# Substitutions in a nanobody against a Paenibacillus S24 family peptidase

The starting design was a 112-residue nanobody (VHH) with no reliably predicted position on its target, an S24 family peptidase from an unclassified Paenibacillus. All structures and binding changes described here came from a computational model, not from observation.

Target sequence, possibly one domain of the protein: MPCNSPFLKILYQIISSWRRNMGKFSYRATDNSMSGDRIYIGDVLIIEETQSYLPNEICAIANQSDISMLEFRRVEETETGHRLKASNIEIKEEIREHVIIVGRVVMAYRTP

Starting nanobody: EVQLVESGGGLVQAGGSLRLSCVASGIESLSDWVAWYRQPPGNERDWVATIFNDRIIYADSVKGRFTVSRDNAKNTLYLQMNSLEPEDTATYYCWDQLWAIWGQGTLVTVSS

A model of the two together, with the target as the first chain:
Amino acid sequence: MPCNSPFLKILYQIISSWRRNMGKFSYRATDNSMSGDRIYIGDVLIIEETQSYLPNEICAIANQSDISMLEFRRVEETETGHRLKASNIEIKEEIREHVIIVGRVVMAYRTP
Amino acid sequence: EVQLVESGGGLVQAGGSLRLSCVASGIESLSDWVAWYRQPPGNERDWVATIFNDRIIYADSVKGRFTVSRDNAKNTLYLQMNSLEPEDTATYYCWDQLWAIWGQGTLVTVSS
Repeated sequence: MPCNSPFLKILYQIISSWRRNMGKFSYRATDNSMSGDRIYIGDVLIIEETQSYLPNEICAIANQSDISMLEFRRVEETETGHRLKASNIEIKEEIREHVIIVGRVVMAYRTP
Repeated sequence: EVQLVESGGGLVQAGGSLRLSCVASGIESLSDWVAWYRQPPGNERDWVATIFNDRIIYADSVKGRFTVSRDNAKNTLYLQMNSLEPEDTATYYCWDQLWAIWGQGTLVTVSS
């Protein structure tokens, strides 16, 4: 497991820290990636901390470019990595070798 | 109105210490996801440290020298900075993910 990148090391530290506390947290959506599920910018998501997931669940994953942010995708395993699917039709699915699962979305609230 | 207000910045010699505060007003409490960032002169904003629920995570560049804490009764986030170096010179910002707000920043200048 090559962890030469400072960002990857920080992301690993975040994951290790979260393993010890099985809980829920709130997160305000910062994009419309899951708009097909009626999740829009500004909505408050309730995320259950977990590293496990099912293909039909919306996962919160650590953003590779900005560790203070999460991406939201459905995730499927592939032979070469993970297939990430947004429900926003304007966002193409991608294959990513390394994905850090932070949790899964269990509830969403529309803010006024 | 919702505000984050940083204070405690100033001029300090290398090797010295400062304690920054970030006071939240207009909300009942800081969220479960709060952070300190800094912006060195002429550079992009860099992540410094995060409190996420009961977990605390630091950037490698400040680990061992900086300590973040919070006082929920006072709606205040703290950053204790020890062993300051000229490279720590920056405007320091606090951030609350859920409320999507930044503070105004407080300037820390570390001279040799």

Numbering runs sequentially along each chain, without an antibody scheme. Each variant was built on and compared with the working design, meaning the best one up to that point.

## CDR3 and CDR2

The first variant, Q97R, put a positive charge in CDR3, and the modelled interface deteriorated. Neither glutamine nor arginine gave a trustworthy pose, so no contact could explain the difference.

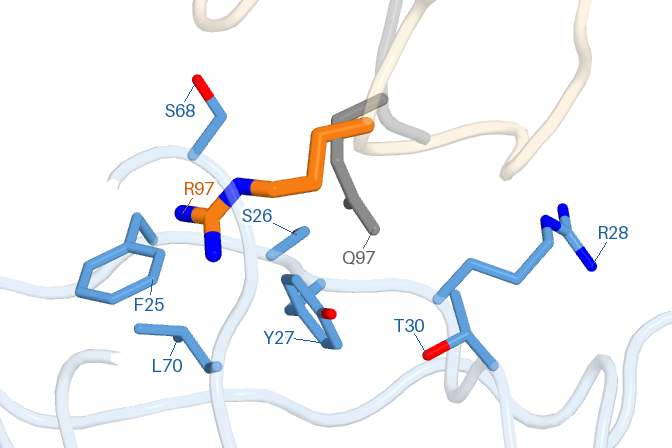
Q97R near target Phe25, Tyr27, Arg28 and Ser68, with the old side chain gray, the new one orange and target residues blue. The close-ups each come from a single predicted structure, whose polar contacts are dashed; the text counts only contacts that most of the models share.

With L98D, next door in CDR3, the modelled interface also deteriorated. A greasy side chain had become a short acid, and the nanobody's placement remained uncertain.

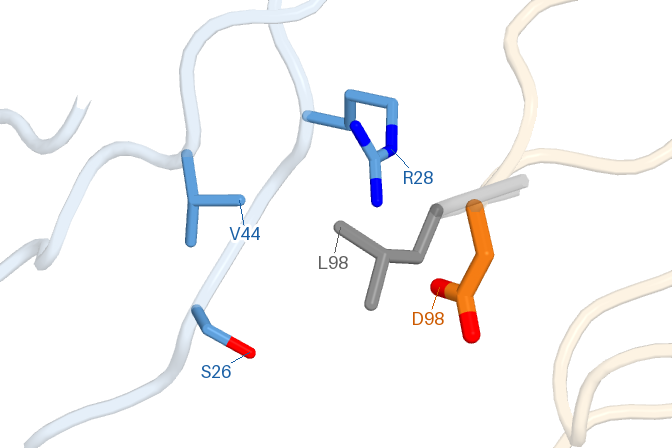
L98D with target Ser26, Arg28 and Val44.

Q97F offered an aromatic ring in place of the amide and likewise made the modelled interface deteriorate. The added hydrophobic surface did not settle the binder anywhere.

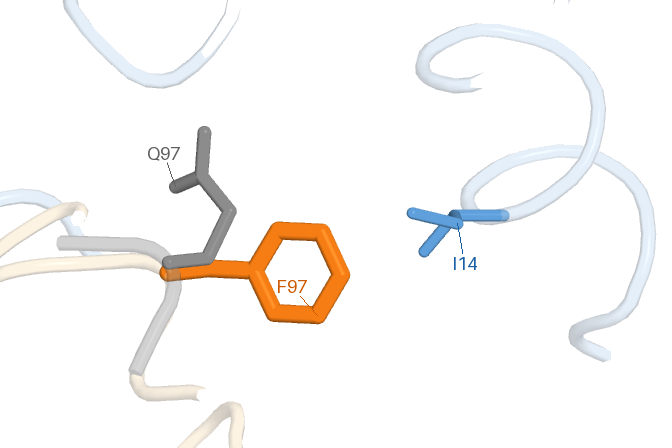
Q97F near target Ile14, with the old binder overlaid on the new pose.

F52N in CDR2 was paired with L98I in CDR3, and the modelled interface deteriorated. One replaced a ring with a small amide and the other moved a branch point, but without a dependable pose their effects could not be traced.

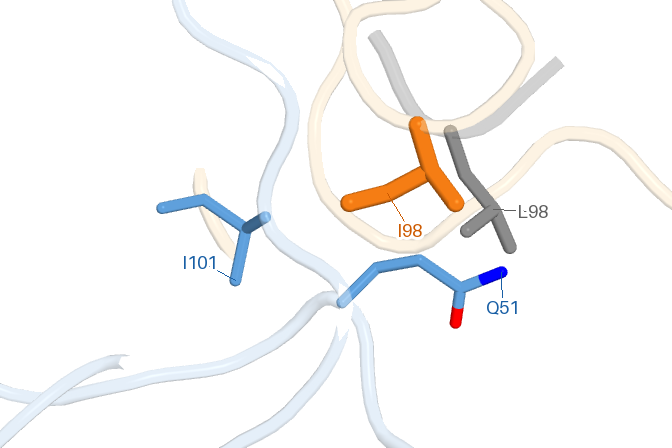
L98I near target Gln51 and Ile101, with the old binder overlaid on the new pose.

Removing a CDR2 charge through R55Q caused the modelled interface to deteriorate. No target partner could be assigned to either side chain.

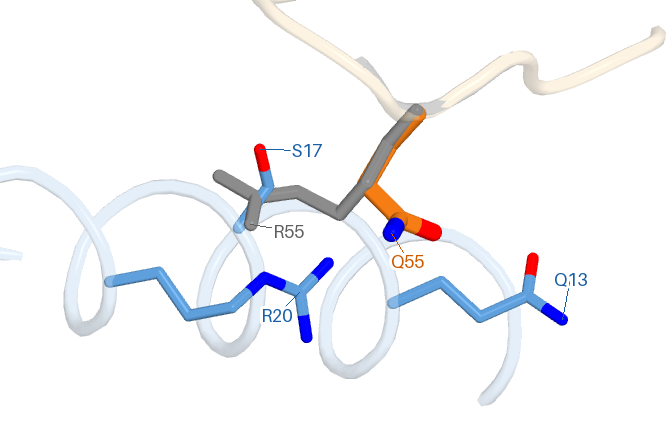
R55Q near target Gln13, Ser17 and Arg20, with the old binder overlaid on the new pose.

The combination of R55K and L98P saw the modelled interface deteriorate too. Lysine preserved the charge, while proline restricted the CDR3 backbone and removed its NH at that position. The pose was still unresolved.

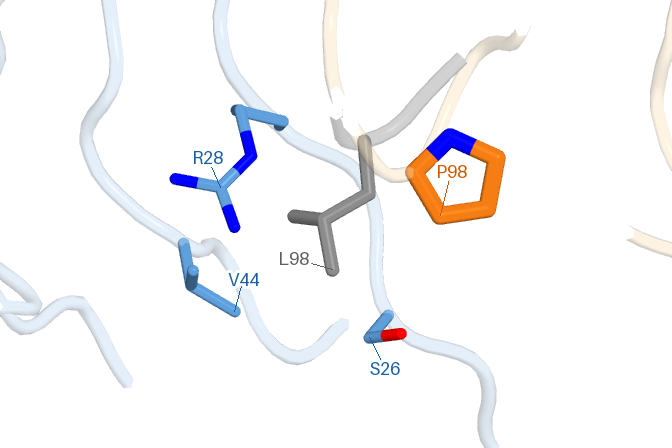
L98P with target Ser26, Arg28 and Val44.

After I57D in CDR2, the modelled interface deteriorated. This exchange of a hydrophobic residue for an acid produced no reliable contacts to interpret.

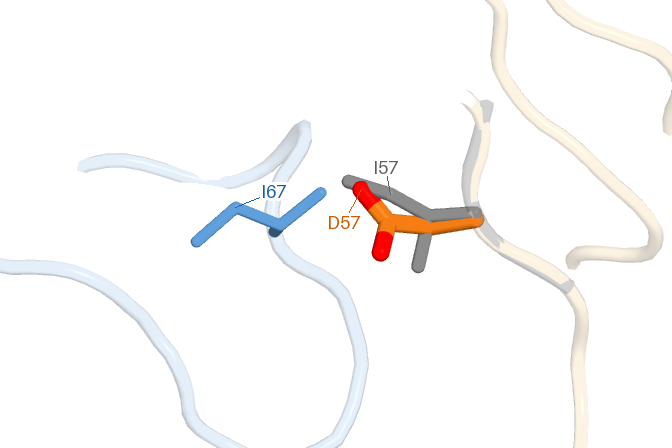
I57D near target Ile67, with the old binder overlaid on the new pose.

When R55V and Q97Y were made together, the modelled interface deteriorated. Both loops gained nonpolar surface, yet the binder found no definite seat. The starting sequence remained the working design.

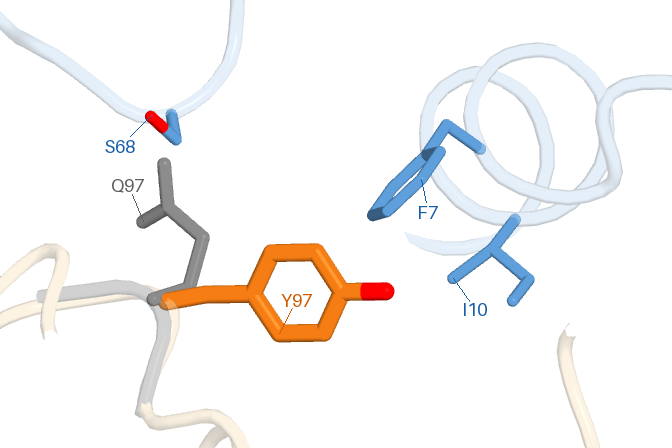
Q97Y near target Phe7, Ile10 and Ser68, with the old binder overlaid on the new pose.

Next came F52R in CDR2, and the modelled interface improved. The binder now had a credible pose, with Arg52 lying against target Phe25 and forming a salt bridge to target Glu49, both strand residues. Arginine plausibly suited this spot because its long stem can cover a ring while its charged tip reaches an acid, which phenylalanine cannot pair with. This became the working design.

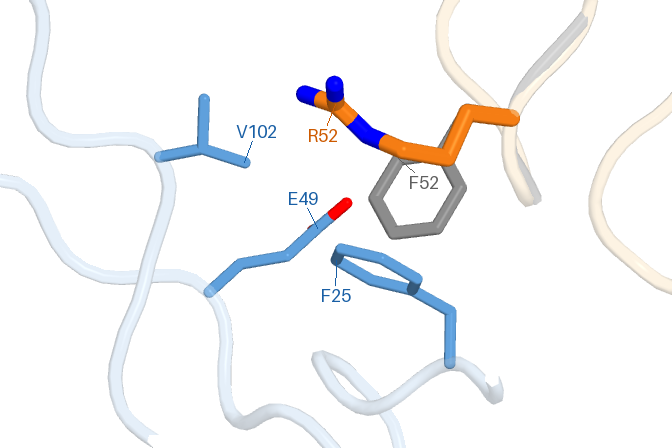
F52R with target Phe25, Glu49 and Val102, the old binder overlaid on the new pose.

## CDR1 and the surface around target Phe25

E28F in CDR1 together with R52V left the modelled interface essentially unchanged. Val52 still touched target Phe25 but could not make the salt bridge. Phe28 rested against target Tyr12, where Glu28 had had no stable partner.

The pose moved, and binder Tyr37 lost its hydrogen bond to target Asp66, while binder Asn53 and Trp99 came off target Phe25 and Leu8, respectively. The new aromatic contact may have offset these losses. The pair was not kept, but it showed that a comparable prediction was possible without Arg52's salt bridge.

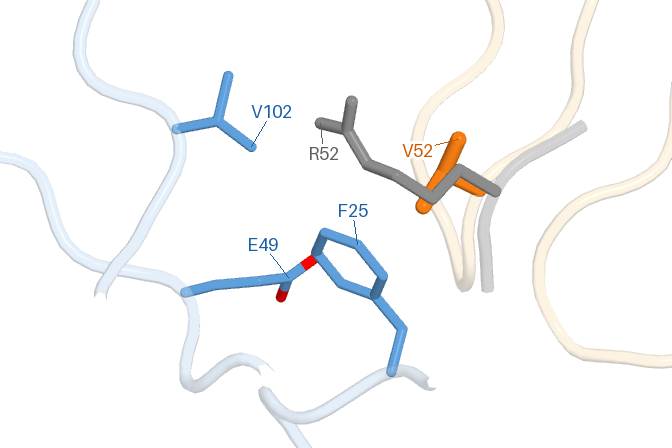
R52V with target Phe25, Glu49 and Val102.

With S29Q and D32E, both in CDR1, the modelled interface improved greatly. Ser29 had hydrogen-bonded to target Tyr12, which Gln29 only grazed. The longer Glu32 retained Asp32's packing against target Phe25 and its hydrogen bonds to target Ser26, including the backbone, but gave up the contact and salt bridge with target Arg19.

Elsewhere, binder Trp95 settled against target Ser68 and binder Leu98 against target Ser26. Framework Tyr37 lost hydrogen bonds to target Asp66 and Ser68, and framework Trp47 left that serine. Closer seating of CDR3 may have helped, but the contacts did not readily explain so large a gain. Both substitutions were carried forward, with the credit undivided.

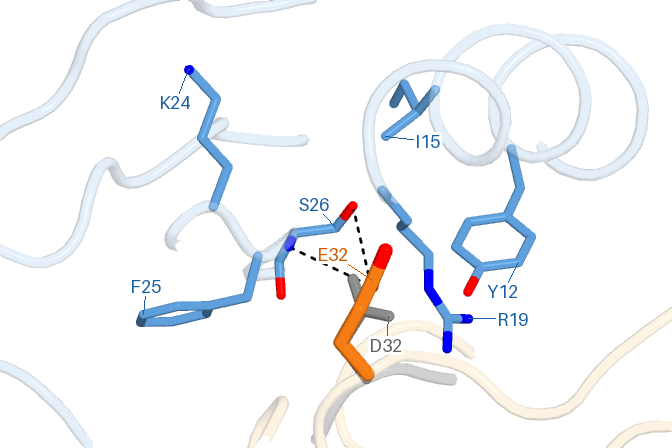
D32E with target Tyr12, Arg19, Phe25 and Ser26.

W33L reduced the size of the next CDR1 residue, and the modelled interface improved. Tryptophan had spanned target Phe25, Tyr27, Ser68 and Leu70, whereas leucine touched only Tyr27. However, framework Tyr37 and Trp47 now packed against target Asp66, and Tyr37 regained its hydrogen bond there. The bulky indole may have held the framework away from this target loop, while leucine let it approach and still covered Tyr27. Leu33 joined the working design.

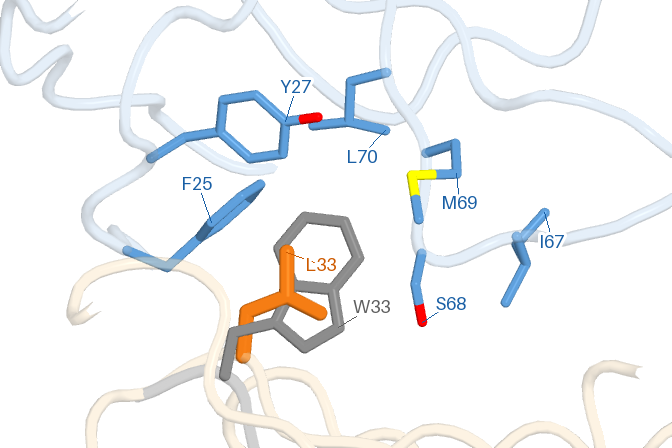
W33L with target Phe25, Tyr27, Ser68 and Leu70.

## Contacts with target Ile67, Glu49 and the N-terminal segment

The modelled interface improved when I57F in CDR2 was combined with W99E in CDR3. Phe57 lay against target Ile67 as isoleucine had, offering a broader face to that hydrophobic loop residue. Trp99 had packed against target Leu8, Lys9 and Tyr12 and shared a backbone hydrogen bond with target Cys3, while Glu99 had no persistent partner.

As the pose shifted, binder Glu28 lost a hydrogen bond to target Gln13, and binder Leu98 left target Tyr12. These contacts with the target's N-terminal segment were apparently dispensable, although the gain could not be assigned to either substitution. Both were retained.

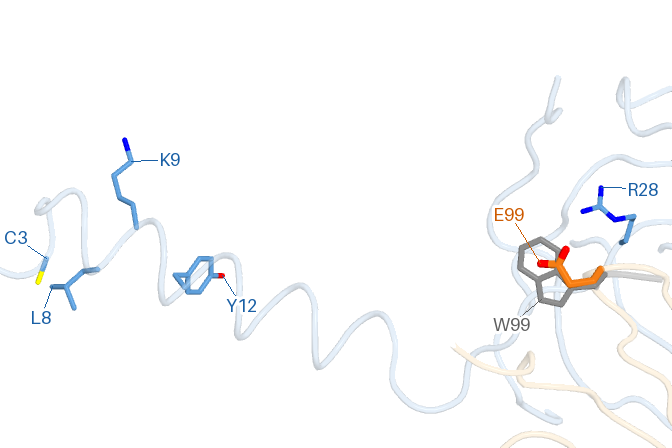
W99E with target Cys3, Leu8, Lys9, Tyr12 and Arg28.

R55K, now tested alone, made no appreciable difference to the modelled interface. Lysine formed a salt bridge to target Glu49 just as arginine had, suggesting that either long, positive side chain could serve at this CDR2 position. The working design kept Arg55.

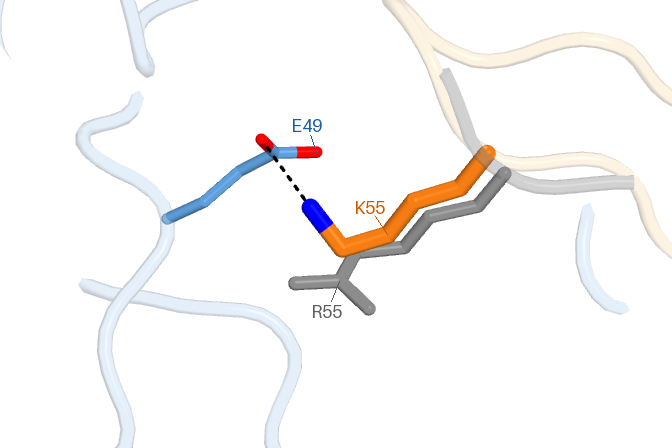
R55K with target Glu49.

## The target strand from Lys24 to Arg28 and its neighbours

Under L33I in CDR1 and L98N in CDR3, the modelled interface deteriorated. Leu33, which by now touched target Tyr27 and Ser68, gave way to an isoleucine touching Phe25 and Tyr27. Asn98 kept the backbone hydrogen bond to target Arg28 but lost leucine's packing against target Ser26 and Val44.

Binder Glu28, Gln29 and Glu32 picked up contacts with target Tyr12, Gln13 and Arg19, respectively, the last a salt bridge. Binder Asp54 also moved away from the like charge of target Glu49. None of this compensated. Lost nonpolar packing at position 98 was a plausible cause, but the branching at position 33 had changed too.

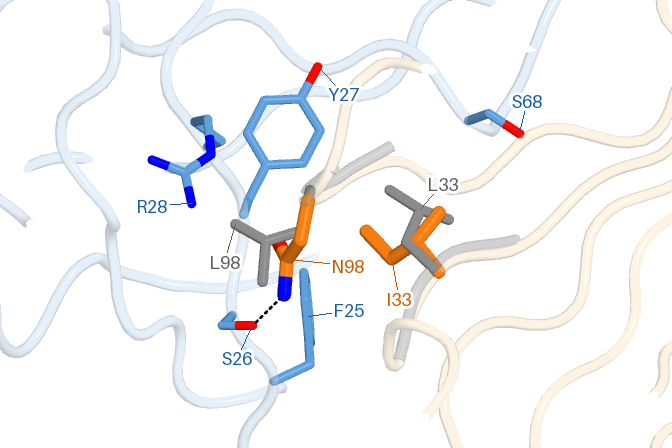
L33I and L98N with target Phe25, Ser26, Tyr27, Arg28 and Ser68, the old binder overlaid on the new pose.

R52S in CDR2 plus L98D in CDR3 made the modelled interface deteriorate sharply, and the pose was no longer reliable. Arg52 had packed against target Phe25 and Val102 and paired with target Glu49, while Leu98 had covered target Ser26 and Val44. Serine probably lacked the reach, and aspartate is costly to bury beside a valine. Either or both could have been responsible.

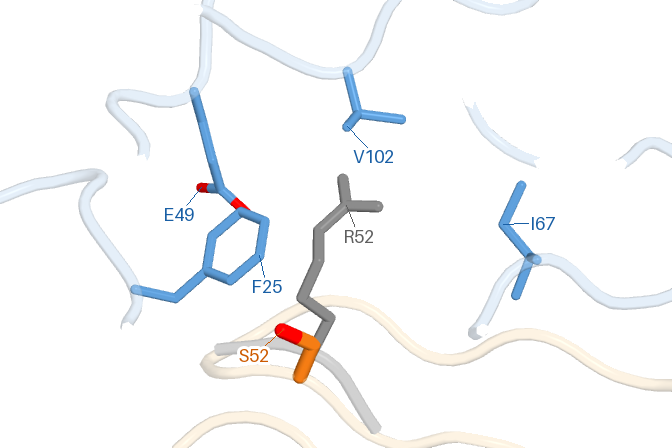
R52S with target Phe25, Glu49, Ile67 and Val102, the variant overlaid on the earlier design's pose.

E32D and R52F restored the starting residues at those CDR1 and CDR2 positions, and the modelled interface deteriorated severely. Glu32 had rested on target Phe25, but the shorter Asp32 made no lasting contact. Phe52 touched target Trp18 and Phe25, without arginine's Val102 contact or Glu49 salt bridge.

Binder Arg55 and Phe57 gained contacts with target Trp18 and Ile14, respectively. Binder Asn53 lost its hydrogen bond to the target Lys24 backbone, and binder Asp54 again drew away from target Glu49. CDR2 seemed to have drifted toward the N-terminal segment, where new hydrophobic contacts did not make up the loss.

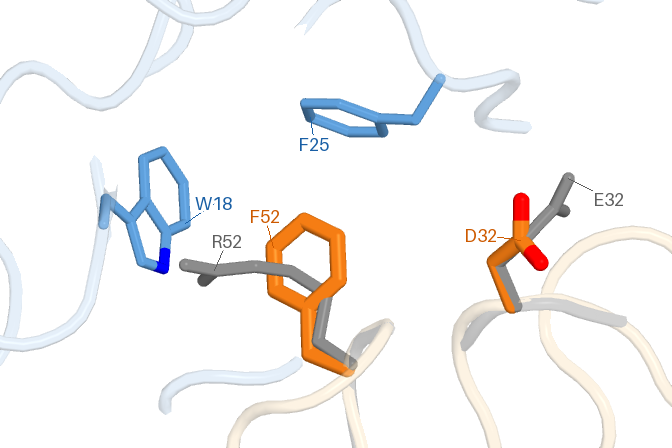
R52F and E32D with target Trp18 and Phe25, the old binder overlaid on the new pose.

With L33T alone, the modelled interface deteriorated. Threonine merely brushed target Ser26, abandoning leucine's contacts with target Tyr27 and Ser68. Binder Glu32 gained packing and hydrogen bonds at target Ser26, and binder Asp54 moved clear of target Glu49, but binder Thr50 left target Ile67 and Arg52 lost its salt bridge. Smaller was therefore not always better at position 33: threonine was probably too short and polar to fill the space.

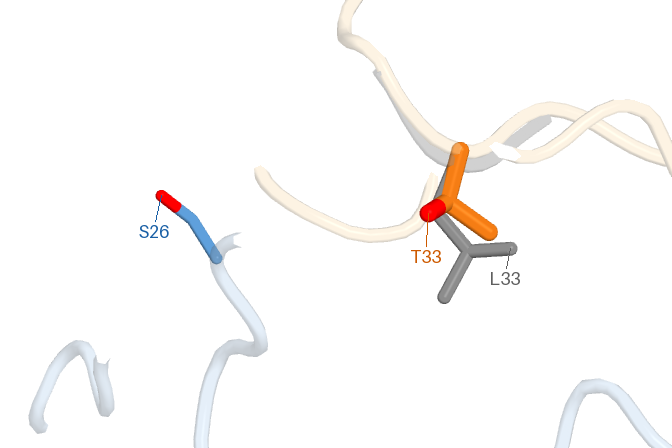
L33T near target Ser26, with the old binder overlaid on the new pose.

## The target loop from Ser65 to Ser68

F57A in CDR2 and W95N at the base of CDR3 together brought a large deterioration of the modelled interface. Phe57 had covered target Ile67, and Trp95 had lain against target Ser68 and the adjoining strand residue Met69. With both rings gone, the binder could not be placed with confidence. Hydrophobic coverage here probably mattered, though neither ring's share was isolated.

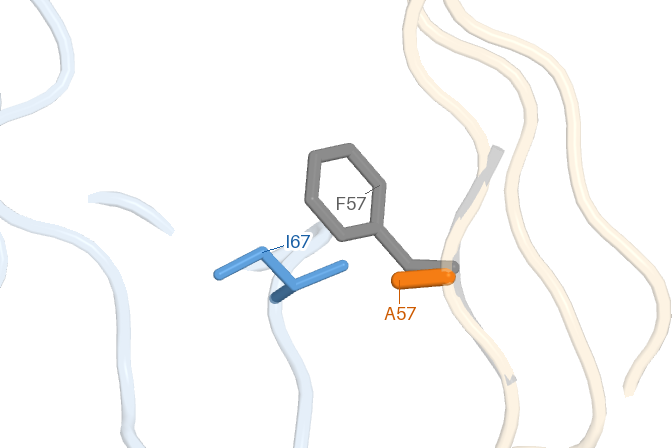
F57A with target Ile67, the variant overlaid on the earlier design's pose.

## The complete interface

The best design overall carried S29Q, D32E, W33L, F52R, I57F and W99E. Its modelled interface was confident and greatly improved over the start.

Final nanobody: EVQLVESGGGLVQAGGSLRLSCVASGIEQLSELVAWYRQPPGNERDWVATIRNDRIFYADSVKGRFTVSRDNAKNTLYLQMNSLEPEDTATYYCWDQLEAIWGQGTLVTVSS

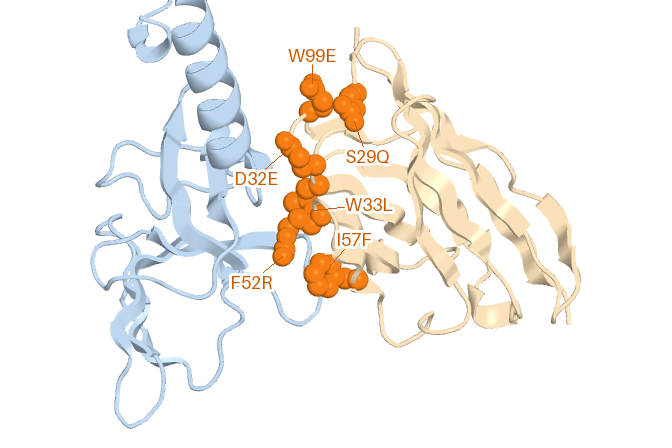
The whole final complex, with the target pale blue, the binder pale orange and side chains that differ from the start as orange spheres.

Along the target strand from Lys24 to Arg28, the predictions favored side chains with enough length and nonpolar surface to lie against it. Binder Glu32 and Arg52 covered target Phe25, and Leu33 met target Tyr27, where this medium-sized hydrophobe did better than tryptophan or threonine. Binder Gln97 packed against target Tyr27 and Arg28 and hydrogen-bonded to the Arg28 backbone, while Leu98 covered target Ser26 and Val44.

At target Glu49, they favored long positive side chains: arginine at binder position 52, and arginine or lysine at 55. Binder Asn53 hydrogen-bonded to that acid and to the target Lys24 backbone. Binder Asp54 remained close to Glu49 despite the like charge, but was never substituted, and variants that relieved the proximity did not benefit overall.

Around target Asp66 to Met69, the favored design used aromatic side chains and hydroxyl groups. Binder Tyr37 and Trp47 met target Asp66, and Trp47, Thr50 and Phe57 covered target Ile67. Thr50 also hydrogen-bonded to target Ser68, and Trp95 lay over Ser68 and Met69.

The predictions argued against a very bulky or small polar residue at binder position 33, and against trading the central contacts for the target's N-terminal segment. On the evidence of paired substitutions, they also favored keeping the reach of Glu32 and Arg52, a hydrophobic residue at 98, and the rings at 57 and 95.